# A two-helix minibinder against a Microbacterium DUF985 protein

An arginine on a loop of the target, a DUF985 domain-containing protein from Microbacterium, marks this site: acidic side chains from both binder helices gather around it. The structures here are computed rather than measured, and every effect on binding is a model's judgment of the interface.

Target sequence: MMEHVNRHPRADEWIERLGLRVLEGESGWWTPAFRSDVEVRTVDGVASPAANAIYYLLDPRRPINAWHWLAADDTHVIVDGGPVEYVVVDSDGVVTSSVVTRETRPMITVPAGSYKALRLVDPAGFALICSVVTPAWTPDRVRIGPPTRIERPAWLDDLTMSELTTGVAGVRRCSGRPAT

Starting binder: SDPTSRAIGAELRRKHFPLKAKLLKLDAEGASDEALDAVEDQLAVVQMDMYAKMIAHGYFRPI

Here is the predicted structure of the unmutated complex.
Amino acid sequence: MMEHVNRHPRADEWIERLGLRVLEGESGWWTPAFRSDVEVRTVDGVASPAANAIYYLLDPRRPINAWHWLAADDTHVIVDGGPVEYVVVDSDGVVTSSVVTRETRPMITVPAGSYKALRLVDPAGFALICSVVTPAWTPDRVRIGPPTRIERPAWLDDLTMSELTTGVAGVRRCSGRPAT
Amino acid sequence: SDPTSRAIGAELRRKHFPLKAKLLKLDAEGASDEALDAVEDQLAVVQMDMYAKMIAHGYFRPI
Repeated sequence: MMEHVNRHPRADEWIERLGLRVLEGESGWWTPAFRSDVEVRTVDGVASPAANAIYYLLDPRRPINAWHWLAADDTHVIVDGGPVEYVVVDSDGVVTSSVVTRETRPMITVPAGSYKALRLVDPAGFALICSVVTPAWTPDRVRIGPPTRIERPAWLDDLTMSELTTGVAGVRRCSGRPAT
Repeated sequence: SDPTSRAIGAELRRKHFPLKAKLLKLDAEGASDEALDAVEDQLAVVQMDMYAKMIAHGYFRPI
């Protein structure tokens, strides 16, 4: 029934302190943090702000940031909490999984032209992330939705793809994966 | 807890969740490039409308 363990008190403190709001439709919590007044010219000749940044948070209520593609580099730094698993499909279709932690690997850059999804390793935990996008994020350089037409490793099964596409965790974790 | 934010989120989920699910189903079935592209095109239209609404209500910073 009413399980207060679906909240993380440190995540709740960050949400209040930073004024984070739910990112409806994509999951997680966020607020804008920075947009550069420096202009750059992209390789296609368009003037763009050099960078922007957001604070982004995953918690037990919203433990997954769903699949999306960016035409820009996206650098994530874990500010608090973690660990976080990043699943990346690069522009060559290569699938990788990386665990990012404050203690041993606090930063990951997902290169432009990649699909990315990320999730809490511990669904009862949380992670506060600073995301810096270079050049600055624009809606015309984003595609929401899963990668298709890729060769998936066995662990990226249909249930995992569904969870990473909707941002909603399934119940399979309680019944366990096969023992290794 | 902003009611406008929740209403926008609910509308967005109603529009793009079915398209994402269809895309996964078609991909798993080995559908043609044309079939996948058609769903991706529909998703792109919904996405742009979604971002326009979110920008208008102050949820994204425009360029």

That arginine is target R149, which forms salt bridges with binder D33, D37 and E40. Binder helix 1 runs past target E24, I144, P146 and T165, helix 2 follows the target stretch from W137 to R149, and the binder's C-terminal loop reaches target W30.

## The helices and the C-terminal loop

Trial 1, S5T+L43M, gives a better predicted binder than the start. On helix 1, T5 only grazes target E24, as serine does. On helix 2, the longer, flexible M43 extends a light contact with target I144 and G145 to P146. Elsewhere, binder M54 settles against target E24, and binder Y59 gains packing and a hydrogen bond with target W30. The benefit may lie in these indirect adjustments, and neither substitution can take sole credit. Both enter the running best.

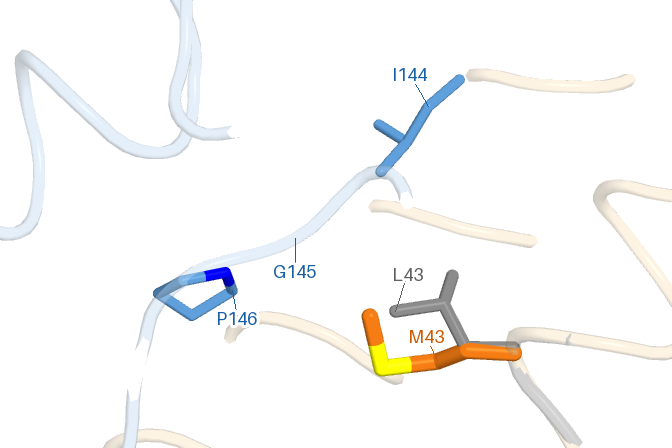
L43M beside target I144, G145 and P146, with the old side chain in gray, the new one in orange and target residues in blue. The close-ups each come from a single predicted structure, whose polar contacts are dashed; a bond that most other predictions lack is treated as absent in the text.

Trial 2, L23I+Y59H, leaves predicted affinity about level, and the running best stands. On helix 1, isoleucine covers target P146 and T148 as leucine does. In the loop, histidine gives up tyrosine's hydrogen bonds to target W30 and the V22 backbone, and only brushes R21 and W30.

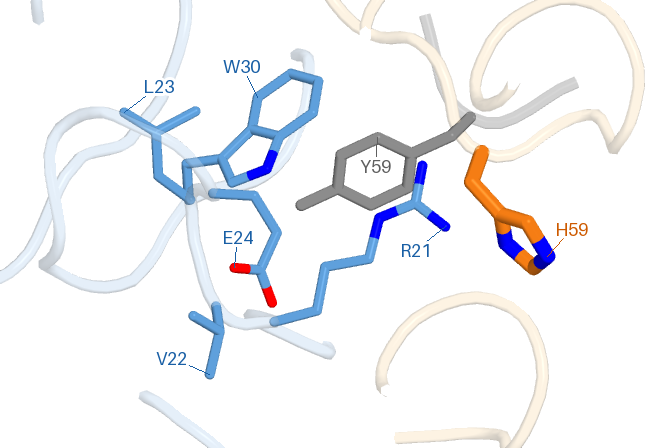
Y59H with target R21, V22 and W30.

In trial 3, Y59S alone is computed to be neutral and is not kept. The small serine has no lasting contact with the target, which suggests that the tyrosine's packing and hydrogen bonds contribute little overall.

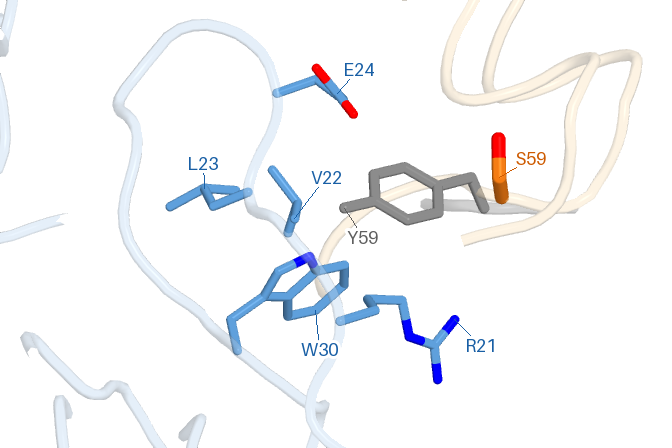
Y59S near target R21, V22 and W30.

## Along the target's R143 and I144 strand

Trial 4 makes A44Y, and the predicted effect is positive. Alanine at this helix 2 position has no steady contact, whereas tyrosine lies against target R143. An aromatic ring offers a broad surface to an arginine side chain, a plausible source of the gain. Y44 is carried forward.

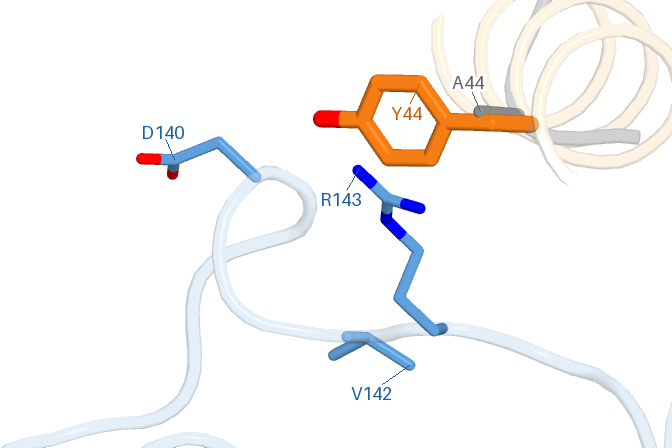
A44Y with target D140, V142 and R143.

In trial 5, L12F+K20T, predicted affinity is higher. Both positions are on helix 1. Where leucine just reaches target G25, phenylalanine rests on G25 and I144. Threonine loses lysine's hydrogen bond to the target T165 backbone but sits against both T165 and P146, and binder H16 gains a hydrogen bond to the target I144 backbone. Closer nonpolar packing probably helps, though the two contributions are not separated. Both join the running best.

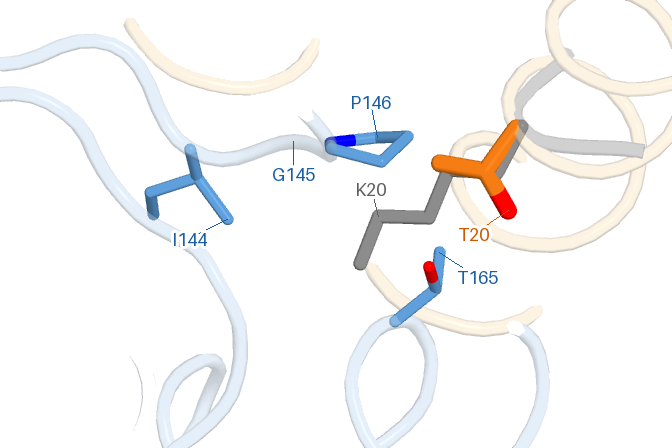
K20T among target I144, G145, P146 and T165.

## The ends of the binder chain

Trial 6, F17L+I63Y, is about as likely to bind as the running best, by the model, and is set aside. On helix 1, leucine keeps phenylalanine's contact with target T166. At the C-terminus, tyrosine spreads beyond target P49 and T138 to R35, N52, A136 and W137. The contacts do not explain why this wider footprint brings no gain.

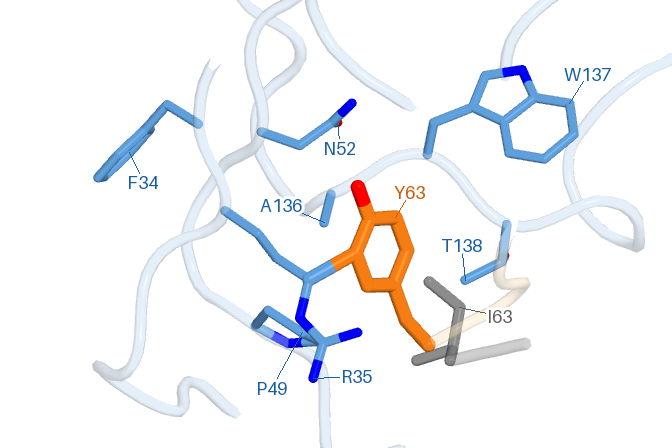
I63Y with target R35, P49, N52, W137 and T138.

Trial 7, R6K, has no clear predicted effect and is not retained. Both side chains are positive, and both only skim target E24 from the start of helix 1. Binder I63 loses its packing on target T138 at no evident cost.

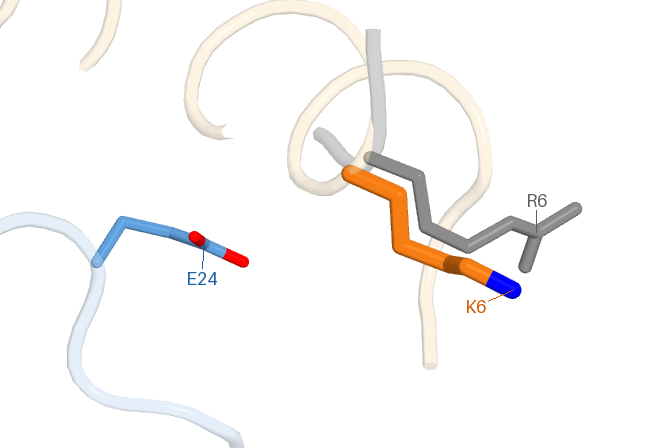
R6K beside target E24.

Trial 8, R6K+F60V, is computed to be neutral, so the running best stays. K6 remains peripheral. In the loop, valine trades phenylalanine's contacts with target L23 and W30 for target W137, while binder I63 leaves target T138 and hydrogen-bonds through its backbone to target R35. The loop seems to have several comparable ways to settle.

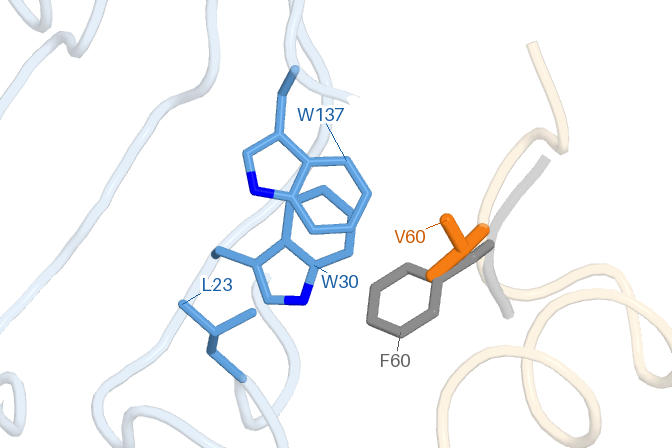
F60V with target L23, W30 and W137.

## Helix 2 and the target arginines

With D33E+D37T in trial 9, predicted affinity is essentially unchanged, and neither substitution is kept. Glutamate preserves the salt bridge from position 33 to target R149, while uncharged threonine loses the one from position 37. Binder I63 also comes off target T138. The remaining acidic residues may be enough to satisfy the arginine.

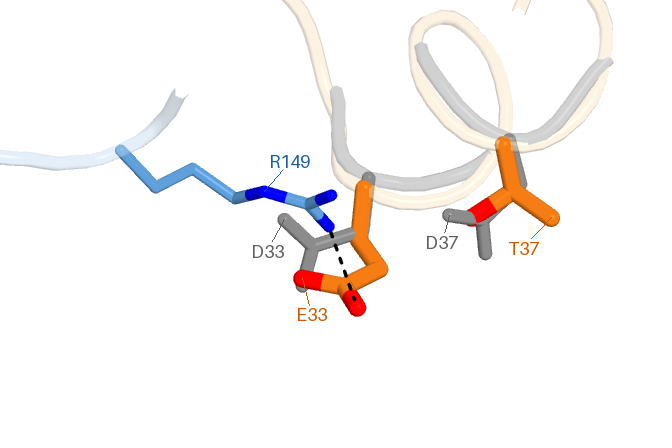
D33E+D37T around target R149.

Trial 10, Y44A+Y59S, gives a comparable predicted binder, leaving the running best in place. Alanine forfeits the packing on target R143, and serine hardly reaches target R21, the remaining partner of binder Y59. This tempers trial 4: Y44 may matter less once F12 and T20 are present.

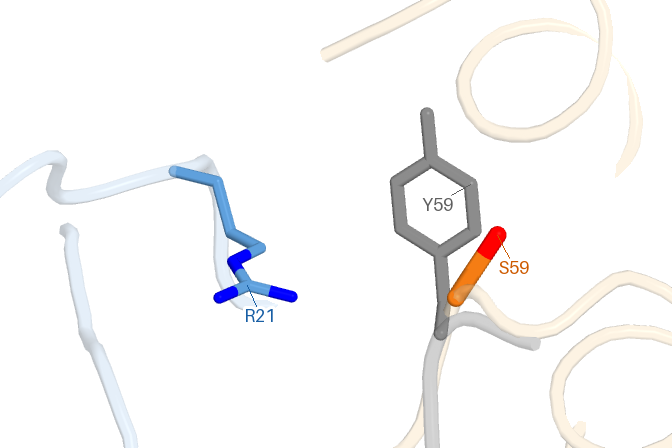
Y59S beside target R21.

## The faces of the helices and the tail

For trial 11, L23M+I63F, the predicted effect is neutral and nothing is carried forward. On helix 1, methionine sits more loosely than leucine on target P146 and T148. The terminal phenylalanine keeps target T138 and exchanges P49 for N52 and W137, while binder E40 loses its salt bridge to target R149. These shifts may cancel, or each may be minor.

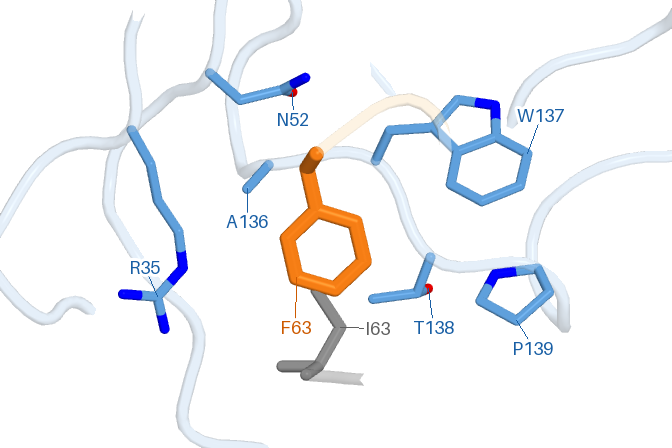
I63F near target N52, W137 and T138, with the old binder overlaid on the new pose.

Trial 12, F12Y+I63A, is no more or less likely to bind, by the model, and is not adopted. Tyrosine keeps a ring on target G25 but loses I144, and alanine gives up target P49 and T138 for a faint contact with R35. Binder F17 gains target V168 as binder T20 leaves target P146. Either aromatic residue appears acceptable at position 12.

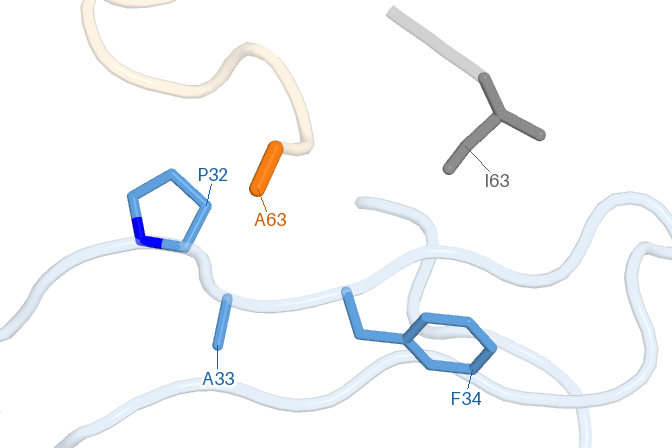
I63A with target P32, A33 and F34, the old binder superimposed on the new pose.

Trial 13 applies Y59S to the present running best, and predicted affinity holds steady. Serine loses the contact with target R21, and the binder I63 backbone gains a hydrogen bond to target R35. Y59 stays, though it again looks dispensable.

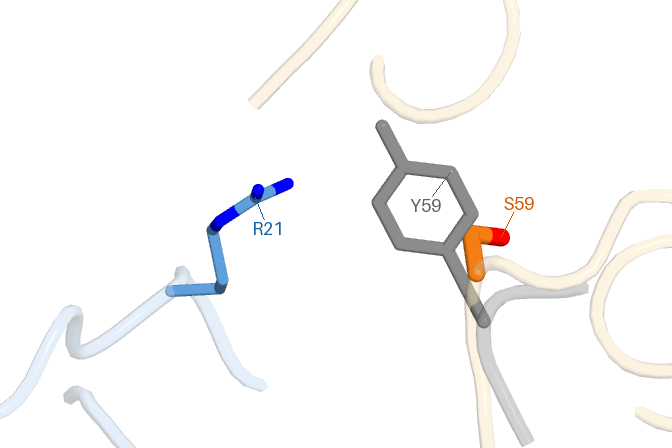
Y59S with target R21.

Trial 14, T5S+Y59S, is computed to be neither favorable nor unfavorable and is not kept. The serines reduce the packing on target E24 and R21, respectively, to glancing contacts, and binder I63 slips from target T138. Tolerance of serine at position 5 hints that L43M matters more in trial 1, although the background differs.

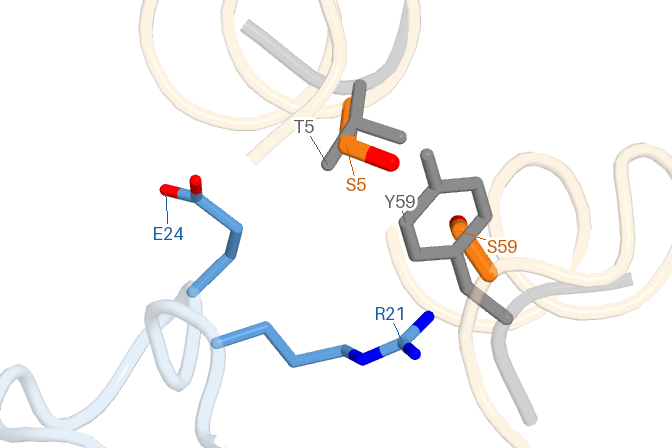
T5S+Y59S with target E24 and R21.

Trial 15, F12I+Y44Q, gives a poorer predicted binder, and the running best stands. The shorter, branched isoleucine loses hold of target G25 and I144, and glutamine only grazes target V142 and R143. Binder I8 now meets target E24, but binder R13 loses its salt bridge there. Because removing Y44 is tolerated in trial 10, losing the ring at position 12 is the likelier cause. A penalty from glutamine, or from losing both rings together, remains possible.

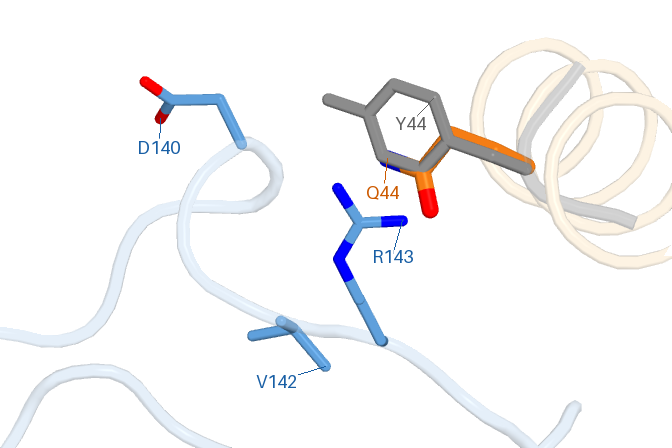
Y44Q beside target D140, V142 and R143.

## The charged rim and the loop

In trial 16, R6E+I63G, the predicted effect is negligible, and both are set aside. Glutamate drops the faint contact with like-charged target E24, and glycine, lacking a side chain, only skims target R35, P49 and T138. Binder Y51 picks up target I144. Neither substituted position appears to bear much of the interface.

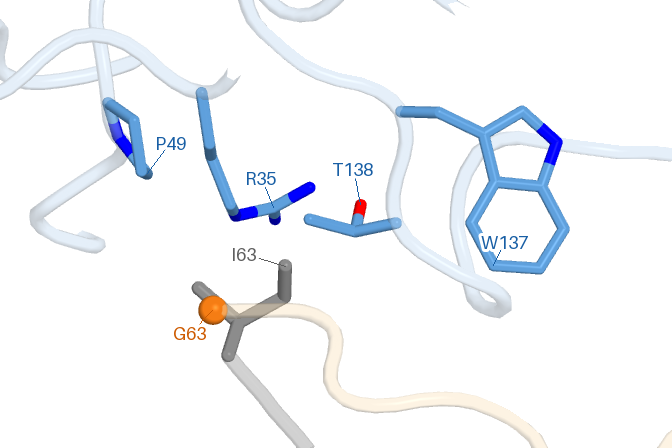
I63G with target R35, P49, W137 and T138.

Trial 17, Y59E, leaves predicted affinity much the same and is not retained. Glutamate still lies against target R21 and adds a salt bridge to it, while binder E40 loses its bridge to target R149. The two may offset each other, and ion pairs exposed to water often yield little.

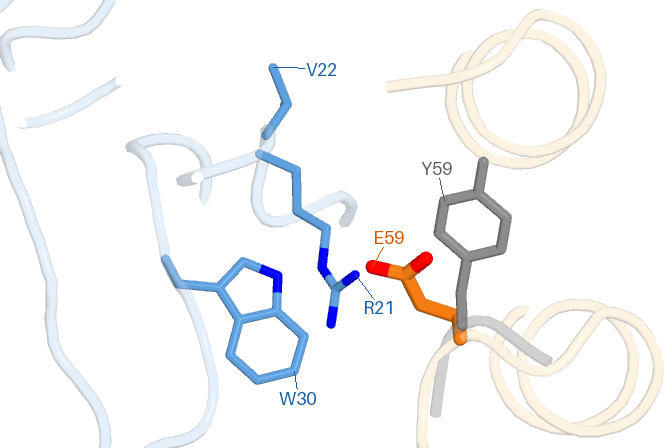
Y59E near target R21, V22 and W30.

Trial 18, D33W+F60L, is an equivalent predicted binder, so the running best is unchanged. On helix 2, tryptophan replaces a salt bridge with packing against target R149, and binder D37 and E40 lose their bridges too. In the loop, leucine contacts target W137 instead of target L23 and W30. Binder M54 leaves target E24, and the binder I63 backbone bonds to target R35. Aromatic packing may stand in for charge pairing at the arginine.

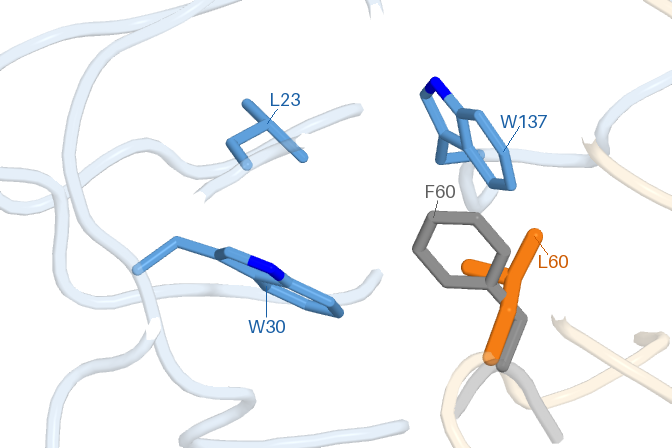
F60L with target L23, W30 and W137.

## The whole interface

The overall best is the design from trial 5, carrying S5T+L12F+K20T+L43M+A44Y. It is a far better predicted binder than the start, and its interface is modelled with confidence.

Final binder: SDPTTRAIGAEFRRKHFPLTAKLLKLDAEGASDEALDAVEDQMYVVQMDMYAKMIAHGYFRPI

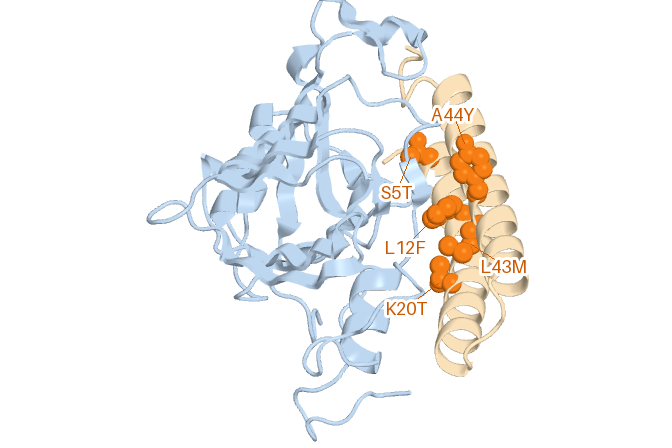
The final complex, with the target in pale blue, the binder in pale orange and side chains that differ from the start as orange spheres.

The predictions favor helices that pack closely along target R143 to P146 and over G25. On the binder, that means an aromatic ring at position 12, threonine at 20 and methionine at 43, each supported only in combination with another substitution. Tyrosine at 44 helps on its own, though apparently not in every background. Binder H16, D27 and Q47 hydrogen-bond to the target backbone, and Y51 covers target W137 and P139, but these positions are untested.

Binder positions 6, 59, 60 and 63 accept varied side chains, and extra contacts from the loop bring no predicted gain. Even the acidic cluster around target R149 tolerates change. The thing to avoid, by the model, is replacing the rings at binder positions 12 and 44 together with smaller, nonaromatic side chains.